# Reshaping a nanobody against a bacterial DNA alkylation repair enzyme

A tryptophan on a helix, flanked by tyrosines and a methionine, marks this site on a bacterial DNA alkylation repair enzyme. The binder is a 124-residue nanobody. Every structure and outcome below is a model's prediction, plausible but untested by experiment.

Target sequence: MASIRSDEYYVNMMIVWYFATVLAKQYKAALPYIQEQRLEKWTHNKAIQKAIESYRIGDEAKTYLRTLKVK

Starting nanobody: QVQLQESGGGLVQAGGSLRLSCAASEHTSSDIILGWFRQAPGKEREFVAAINLIDGTAYYADSVKGRFTISRDNAKRTQYLQMSSLKPEDTAVYYCAALYRDIDGGRLYIKAYWGQGTQVTVSS

Modelled complex:
């Protein structure tokens, strides 16, 4: 990861930032996009991880979001 | 197709200021993140600043924090990077970027567009 930096890397990081933000600010409206979005696996899991680190998201939502990570 | 065009680059003495502009060729109400990146000769492109249009939050690279300000004029479809207290190490080609939501067939897609770049040169 660190040895391969490109426009796609920065685009993926901005996508992560977008989804983490909408999950924190508009959880119920944003959740279907996470459930239905076919993001690249790293981007999907990273967005969830960033969201669950937010103090703005309640514990029940964090627990559910952890179940949406993909292996 | 959206095209981004930067302007406002040029030669400036250290300590000086410049304002970069980035205009979109078409109106879109679906933009979600606006950003600026830069690339010095022989180096990888690096993040400079971005603004999240969902909540208006702006983030800056540590190297420019306190000196650069990103903003957007919605009416003109233009984003700006105000640069002050410029240093020779800020010399680079600066690129604007925009991420847009696109919904096709009920599915959400995120598309990224890049400008062509504008040269900023800071002399000592």
């Amino acid at each position: 990861m660190a040895s391969i930096r490109s426009d796609e890397y920065y685009v993926n990081m901005m996508i992560v930032w977008y989804f983490a933000t909408v999950l924190a600010k508009q959880y119920k409206a944003a959740l279907p996009y996470i459930q239905e979005q076919r993001l690249e696996k790293w981007t999907h899991n990273k967005a969830i991880q960033k969201a669950i680190e937010s103090y703005r998201i309640g514990d029940e939502a964090k627990t559910y979001l952890r179940t949406l990570k993909v292996k | 197709q959206v095209q981004l065009q930067e302007s406002g680059g040029g030669l400036v003495q250290a300590g000086g200021s410049l304002r970069l502009s980035c205009a979109a060729s078409e109106h879109t109400s679906s933009d979600i993140i606006l950003g600026w990146f830069r690339q010095a000769p022989g180096k990888e492109r690096e993040f400079v600043a971005a603004i999240n249009l969902i909540d208006g939050t702006a983030y800056y690279a540590d190297s420019v924090k306190g000196r650069f300000t990103i903003s957007r004029d919605n009416a003109k479809r233009t984003q700006y990077l105000q640069m002050s207290s410029l240093k020779p190490e800020d010399t680079a080609v600066y690129y604007c970027a925009a991420l847009y939501r696109d919904i096709d067939g009920g599915r959400l897609y995120i598309k990224a567009y890049w400008g062509q770049g504008t040269q900023v040169t800071v002399s000592s």

Numbering is sequential along each chain, with no antibody scheme. At the start, binder CDR1 and CDR2 gather around target Trp17 and Tyr18, the framework covers target Asp7 and Tyr10, and CDR3 reaches target Ile15, Phe19 and Tyr33. All mutations are in the binder, and each step is compared with the running best.

## Step 1. p.Ile54Val

Ile54 in CDR2 rests against target Tyr18, Thr21 and Val22. The predicted effect of p.Ile54Val is favorable for binding, and it becomes the running best.

Valine keeps the same partners, and binder Asp55 gains contact with target Lys25. The shorter branched side chain may let the loop settle closer.

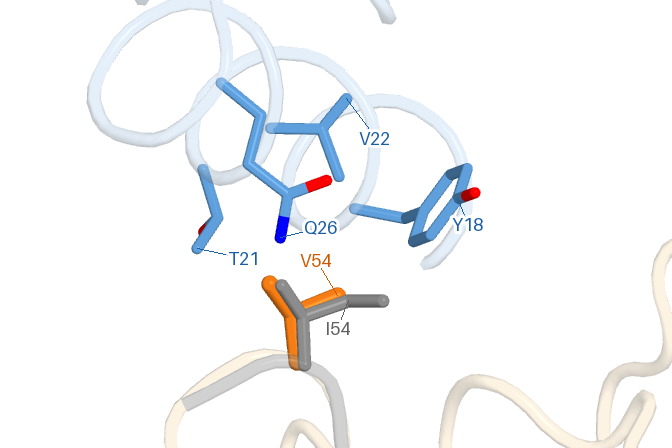
Close-up of p.Ile54Val with target Tyr18, Thr21 and Val22, showing the old side chain in gray, the new in orange and the target in blue. Only one of the repeated predictions is pictured each time, with dashes for its possible hydrogen bonds; a bond that most other predictions lack is treated as absent in the text.

## Step 2. p.Arg101Leu

Arg101 in CDR3 only grazes target Tyr18. With p.Arg101Leu, predicted binding is diminished, and the mutation is dropped.

Leucine reaches target Phe19, and binder Asp55 forms a salt bridge with target Lys25. However, binder Arg45 loses its backbone hydrogen bond to target Tyr10, and binder Leu99 leaves target Ile15. These losses may outweigh the gains.

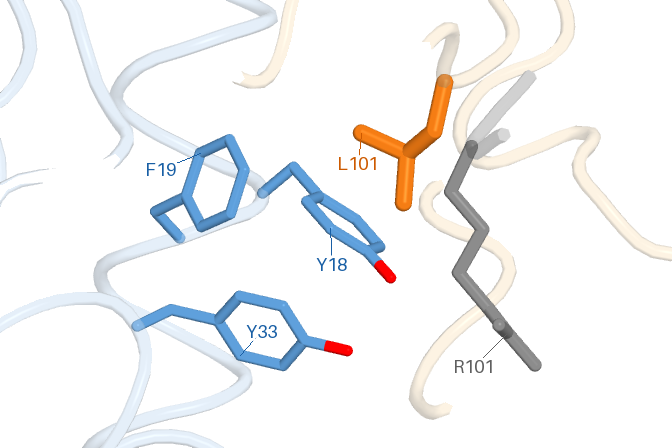
Close-up of p.Arg101Leu with target Tyr18, Phe19 and Tyr33.

## Step 3. p.Asp55Ser

Asp55 in CDR2 lies against target Thr21 and Lys25. The model classes p.Asp55Ser as affinity-reducing, so aspartate stays.

Serine hardly reaches either residue, and the hydrogen bond from binder Arg45 to target Tyr10 disappears. A negative charge probably suits the neighboring lysine better than a short, neutral side chain.

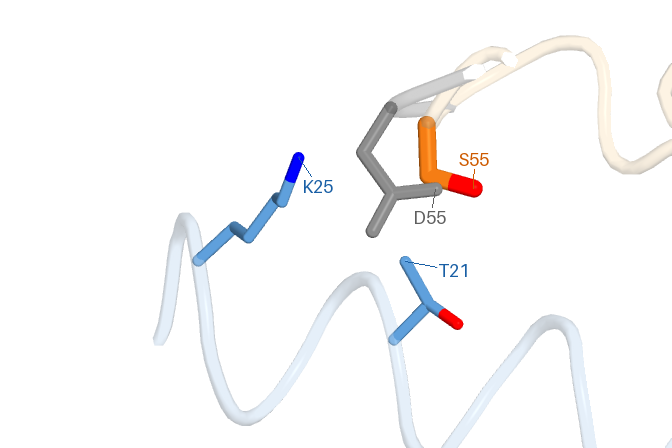
Close-up of p.Asp55Ser with target Thr21 and Lys25.

## Step 4. p.Ala50Val, p.Tyr59Phe, p.Arg107Leu

In CDR2, Ala50 contacts target Trp17 and Tyr59 brushes it. In CDR3, Arg107 sits near the like-charged target Arg38. The predicted effect is unfavorable for binding, and the set is discarded.

The model cannot place this variant reliably. Valine may crowd the tryptophan, but no single mutation can be blamed.

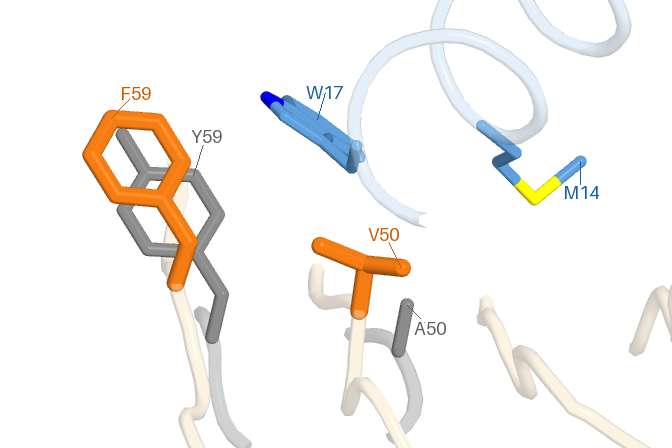
Close-up of p.Ala50Val and p.Tyr59Phe with target Met14 and Trp17.

## Step 5. p.Ile32Asp, p.Ile51Gly, p.Ile110Val

Ile32 in CDR1 meets target Tyr18, Ile51 in CDR2 skims target Trp17, and Ile110 in CDR3 covers target Ile15 and Phe19. Predicted binding is greatly diminished, and all three isoleucines stay.

No dependable arrangement emerges. Aspartate puts a charge against an aromatic ring and glycine may loosen CDR2, either of which could contribute.

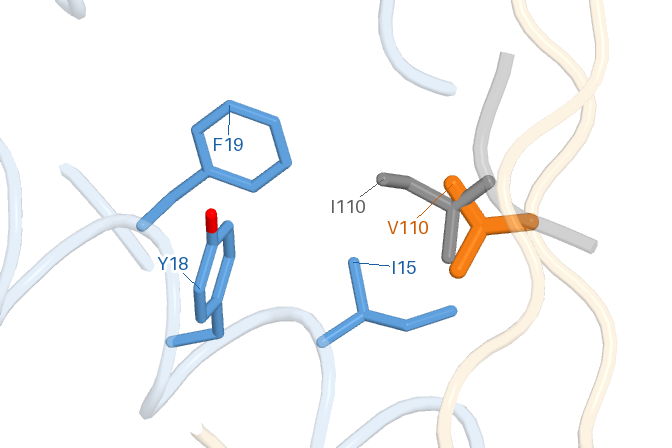
Close-up of p.Ile110Val with target Ile15, Tyr18 and Phe19.

## Step 6. p.Asn52Ile, p.Ile110Leu, p.Ala112Tyr

Asn52 in CDR2 touches target Trp17 and hydrogen-bonds to target Thr21. In CDR3, Ile110 covers target Ile15 and Phe19, and Ala112 meets target Val11. The computed classification is strongly affinity-reducing, and nothing is kept.

The binder's position becomes uncertain. Isoleucine cannot make asparagine's side-chain hydrogen bond, and tyrosine may be too large beside target Val11.

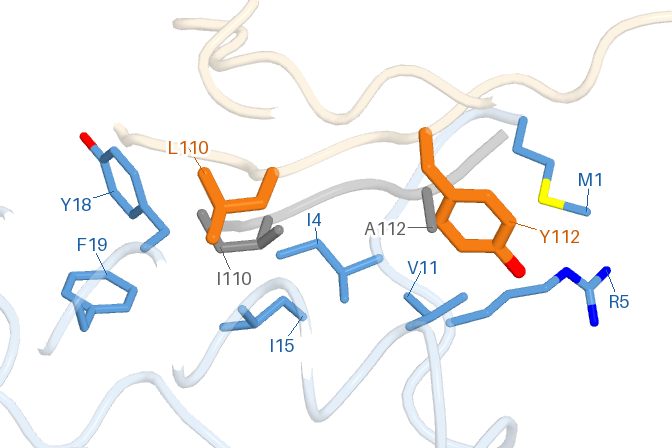
Close-up of p.Ile110Leu and p.Ala112Tyr with target Val11, Ile15 and Phe19.

## Step 7. p.Ile33Gln, p.Val54Ile, p.Thr57Gly

Ile33 in CDR1 nestles among target Met14, Trp17 and Tyr18. Val54 contacts target Tyr18, Thr21 and Val22, while Thr57 in CDR2 grazes target Trp17. The predicted effect is very unfavorable for binding, and the running best stands.

No trustworthy complex results. The starting design accommodates Ile54, so suspicion falls more on a polar glutamine in a hydrophobic cluster, or on the flexible glycine.

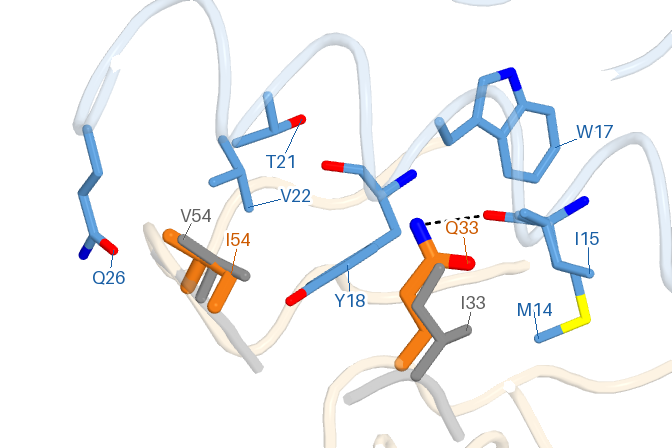
Close-up of p.Val54Ile and p.Ile33Gln with target Met14, Trp17, Tyr18, Thr21 and Val22.

## Step 8. p.Asp104Ser, p.Leu108Arg, p.Ile110Pro

In CDR3, Asp104 has no lasting target contact, Leu108 leans on target Phe19 and Tyr33, and Ile110 covers target Ile15 and Phe19. Predicted binding is enhanced, and all three mutations enter the running best.

Proline keeps isoleucine's partners, Arg108 only brushes target Tyr33, and Ser104 stays clear. Binder Arg101 gains a hydrogen bond to target Tyr18 and binder Arg107 meets target Tyr33 and Glu36, though binder Phe37 leaves target Met14. Proline may stiffen the loop helpfully, but its share is not isolated.

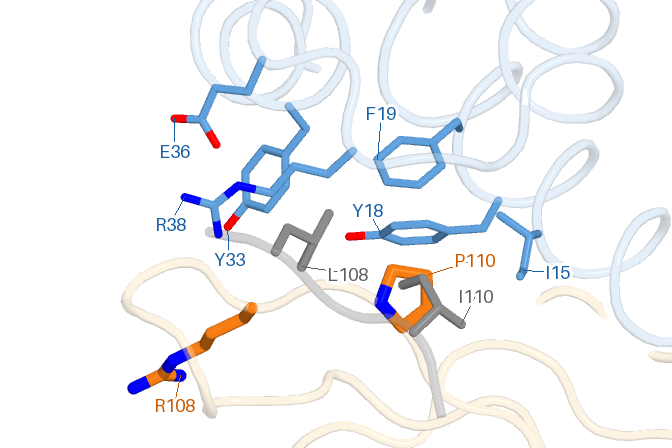
Close-up of p.Ile110Pro and p.Leu108Arg with target Ile15, Phe19, Tyr33 and Glu36.

## Step 9. p.Ile33Trp, p.Ala50Leu, p.Arg108Ile

Ile33 contacts target Met14, Trp17 and Tyr18, Ala50 adjoins the same tryptophan, and Arg108 lightly touches target Tyr33. The model classes the trio as strongly affinity-reducing, and it is set aside.

The variant has no reliable placement. Enlarging two side chains beside target Trp17 plausibly overfills that space.

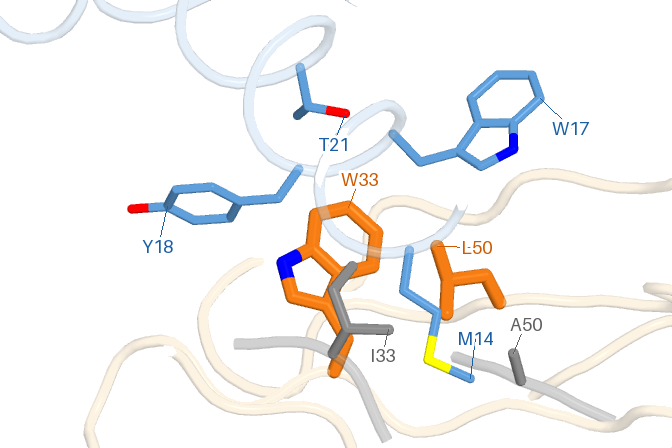
Close-up of p.Ile33Trp and p.Ala50Leu with target Met14, Trp17 and Tyr18.

## Step 10. p.Ala97Phe, p.Pro110Glu, p.Ala112Phe

In CDR3, Ala97 skims target Met14, Pro110 lies on target Ile15 and Phe19, and Ala112 meets target Val11. The predicted effect is very unfavorable for binding, so none carries forward.

The model settles on no clear complex. Two bulky rings replace methyl groups and a charge faces a hydrophobic patch, and any of these could be responsible.

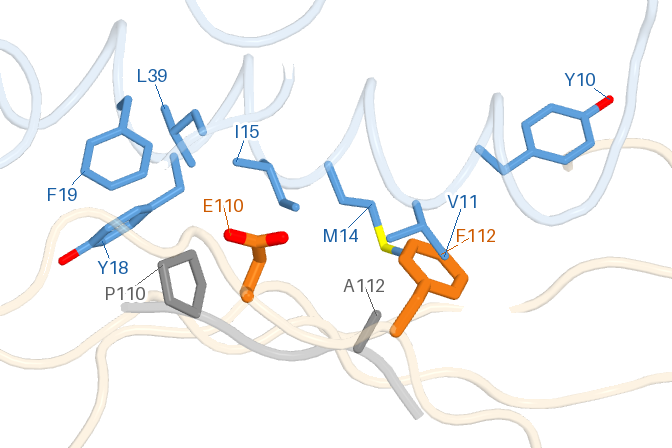
Close-up of p.Pro110Glu and p.Ala112Phe, overlaid on the earlier pose, with target Val11, Ile15 and Phe19.

## Step 11. p.Asp55Arg, p.Arg108Asn, p.Tyr109Arg

Asp55 contacts target Thr21 and Lys25, and Arg108 grazes target Tyr33. Tyr109 in CDR3 lies against target Tyr33, Arg38 and Leu39, hydrogen-bonding to target Glu36 and the Tyr33 backbone. Predicted binding is sharply diminished, and the running best is unchanged.

The binding geometry is unresolved. The new arginines would sit near target Lys25 and Arg38, so charge repulsion is a possible cause.

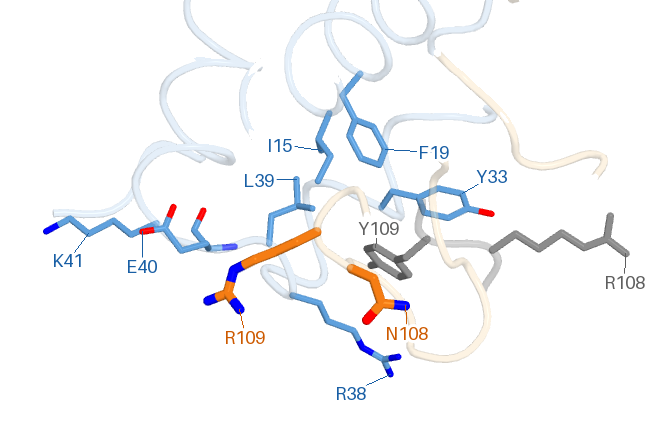
Close-up of p.Tyr109Arg and p.Arg108Asn, overlaid on the earlier pose, with target Tyr33, Arg38 and Leu39.

## Step 12. p.Ile32Asn, p.Asp55Asn, p.Ala112Ser

Ile32 meets target Tyr18, Asp55 meets target Thr21 and Lys25, and Ala112 meets target Val11. The computed classification is strongly affinity-reducing, and the set is dropped.

No placement is convincing. Two nonpolar contacts turn polar and the charge beside target Lys25 vanishes, and these costs may add up.

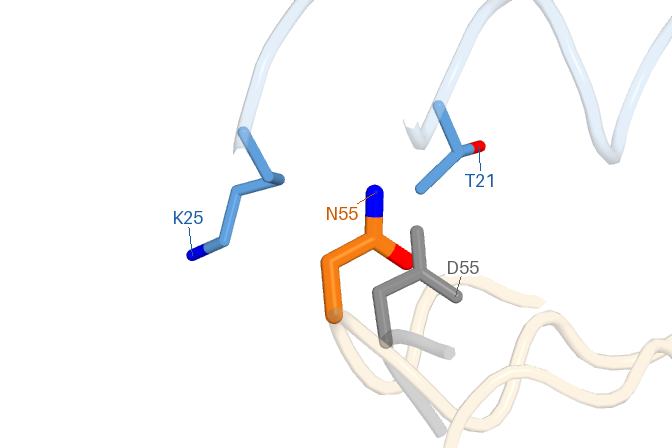
Close-up of p.Asp55Asn with target Thr21 and Lys25.

## Step 13. p.Val54Pro, p.Arg108Tyr, p.Tyr109Leu

Val54 contacts target Tyr18, Thr21, Val22 and Lys25. Arg108 brushes target Tyr33, while Tyr109 engages target Tyr33, Glu36, Arg38 and Leu39. The predicted effect is unfavorable for binding, and the variant is not kept.

The nanobody docks differently. Pro54 has no stable partner, Tyr108 touches target Ile15 and hydrogen-bonds to target Asn12, and Leu109 skims target Val11. Proline may distort CDR2, though the shift obscures individual effects.

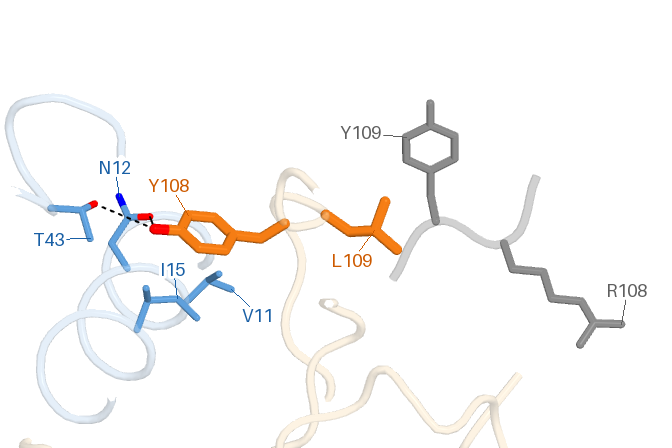
Close-up of p.Tyr109Leu and p.Arg108Tyr, with the old binder overlaid on the variant's pose, beside target Val11, Asn12 and Ile15.

## Step 14. p.Ile33Met

Ile33 sits among target Met14, Trp17 and Tyr18. With p.Ile33Met, predicted binding is enhanced, giving a new running best.

Methionine keeps the same neighbors, and its flexible, unbranched chain may fit them better. Binder Phe37 gains target Asp7 and Met14, and binder Glu44 hydrogen-bonds to the target Ser6 backbone. In exchange, binder Arg45 loses its hydrogen bond to target Tyr10, and binder Ala50 and Asp55 leave target Trp17 and Thr21, respectively.

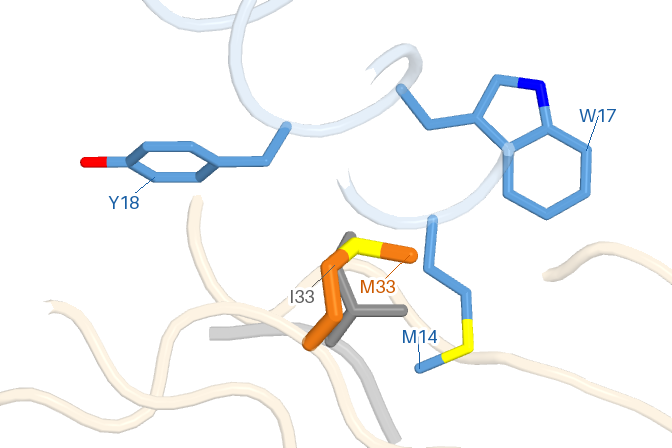
Close-up of p.Ile33Met with target Met14, Trp17 and Tyr18.

## Step 15. p.Leu99Val, p.Arg101Leu, p.Tyr109Val

In CDR3, Leu99 contacts target Met14 and Ile15, Arg101 grazes target Tyr18, and Tyr109 now lies against target Ile15, Leu39 and Glu40. The model classes the combination as affinity-enhancing, and it becomes the running best.

Val99 keeps only target Met14, Leu101 skims target Phe19 and Tyr33, and Val109 skims that tyrosine too. Binder Pro110 trades target Phe19 for Leu39, and binder Arg107 leaves target Tyr33. Smaller side chains may let the loop reseat. Since p.Arg101Leu alone scores worse in step 2, either its value depends on context or its companions compensate.

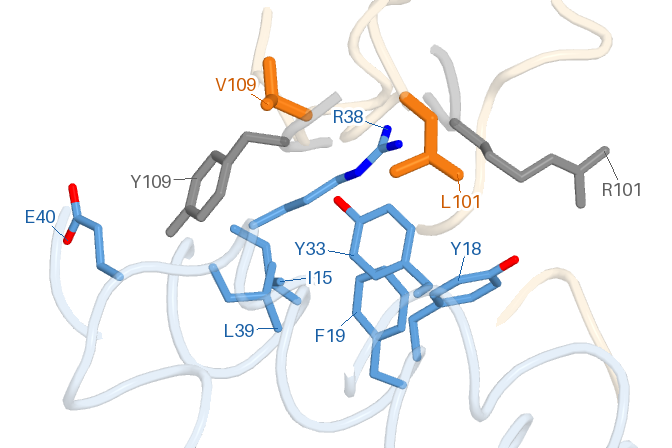
Close-up of p.Tyr109Val and p.Arg101Leu with target Ile15, Phe19, Tyr33 and Leu39.

## Step 16. p.Gly56Asp, p.Ile103Asp, p.Lys111Ser

Gly56 in CDR2 and Ile103 and Lys111 in CDR3 make no persistent target contact. The predicted effect is favorable for binding, and all three mutations join the running best.

The replacements also stay clear of the target, while binder Arg107 gains a backbone hydrogen bond to target Arg38. Loop shape or a more negative charge may help, but the contacts do not establish why.

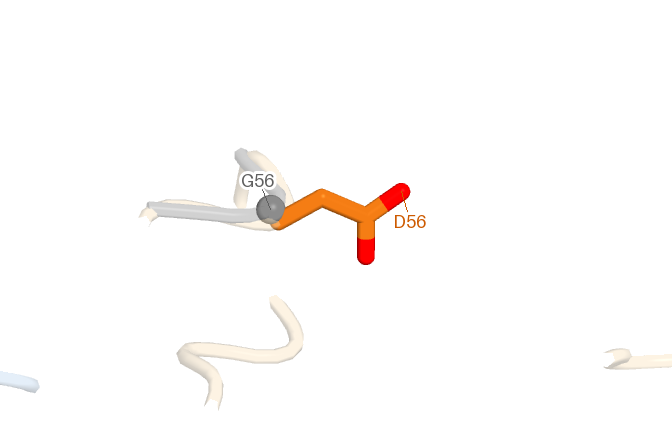
Close-up of p.Gly56Asp, with no target residue near enough to draw.

## Step 17. p.Val54Ser, p.Leu101Trp, p.Gly106Asn

Val54 rests on target Tyr18, Thr21 and Val22. In CDR3, Leu101 contacts target Phe19, and Gly106 makes a backbone hydrogen bond to target Arg38. Predicted binding is greatly diminished, and the set is discarded.

Trp101 spreads over target Tyr18, Phe19 and Tyr33, but Ser54 scarcely reaches valine's partners and Asn106 loses the hydrogen bond. Some earlier contacts return, while binder Phe37 and Glu44 release target Asp7 and Ser6. The larger ring apparently cannot offset these losses.

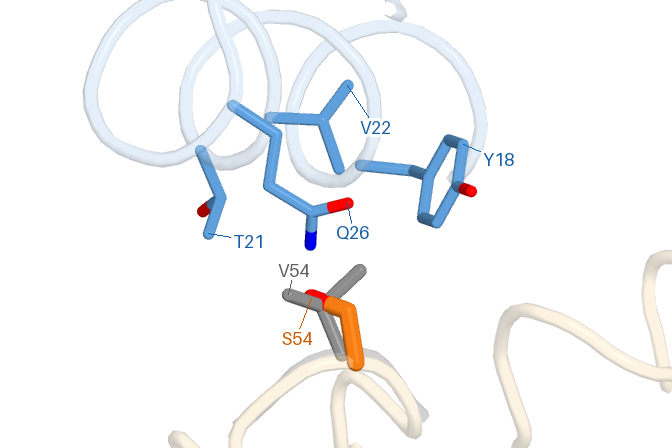
Close-up of p.Val54Ser with target Tyr18, Thr21 and Val22.

## What the target wants from a binder

The overall best is the design from step 16, which has a confidently modelled interface and is predicted to bind far better than the start. It carries the mutations from steps 1, 8, 14, 15 and 16.

Final nanobody: QVQLQESGGGLVQAGGSLRLSCAASEHTSSDIMLGWFRQAPGKEREFVAAINLVDDTAYYADSVKGRFTISRDNAKRTQYLQMSSLKPEDTAVYYCAAVYLDDSGGRRVPSAYWGQGTQVTVSS

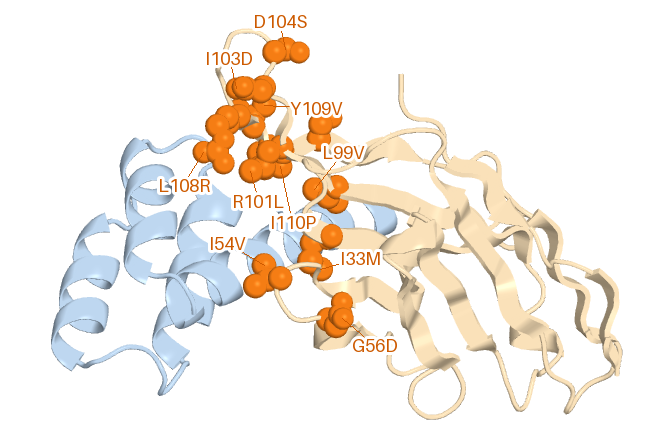
The final complex, with the target in pale blue, the binder in pale orange and side chains that differ from the start as orange spheres.

The predictions favor moderately sized hydrophobic side chains around target Met14, Trp17, Tyr18 and Val22, supplied by binder Ile32, Met33, Val54 and Val99. Single mutations support methionine at 33 and valine at 54 over isoleucine. Binder Pro110 covers target Ile15 and Leu39, and Leu101 meets target Phe19. In the framework, binder Phe37 and Phe47 cover target Tyr10, and Trp114 meets target Val11.

Polar partners surround this core. Binder Asn52 hydrogen-bonds to target Thr21, and binder Asp55 and Arg45 form salt bridges with target Lys25 and Asp7, respectively. Backbone hydrogen bonds link binder Gly106 and Arg107 to target Arg38, and binder Arg108 to target Tyr33.

The predictions disfavor giving up the acid at binder position 55. With less certainty, because these mutations come in groups, they also disfavor enlarging binder Ala50 or Ala112, and placing polar or charged side chains at binder positions 32, 33, 54 and 110.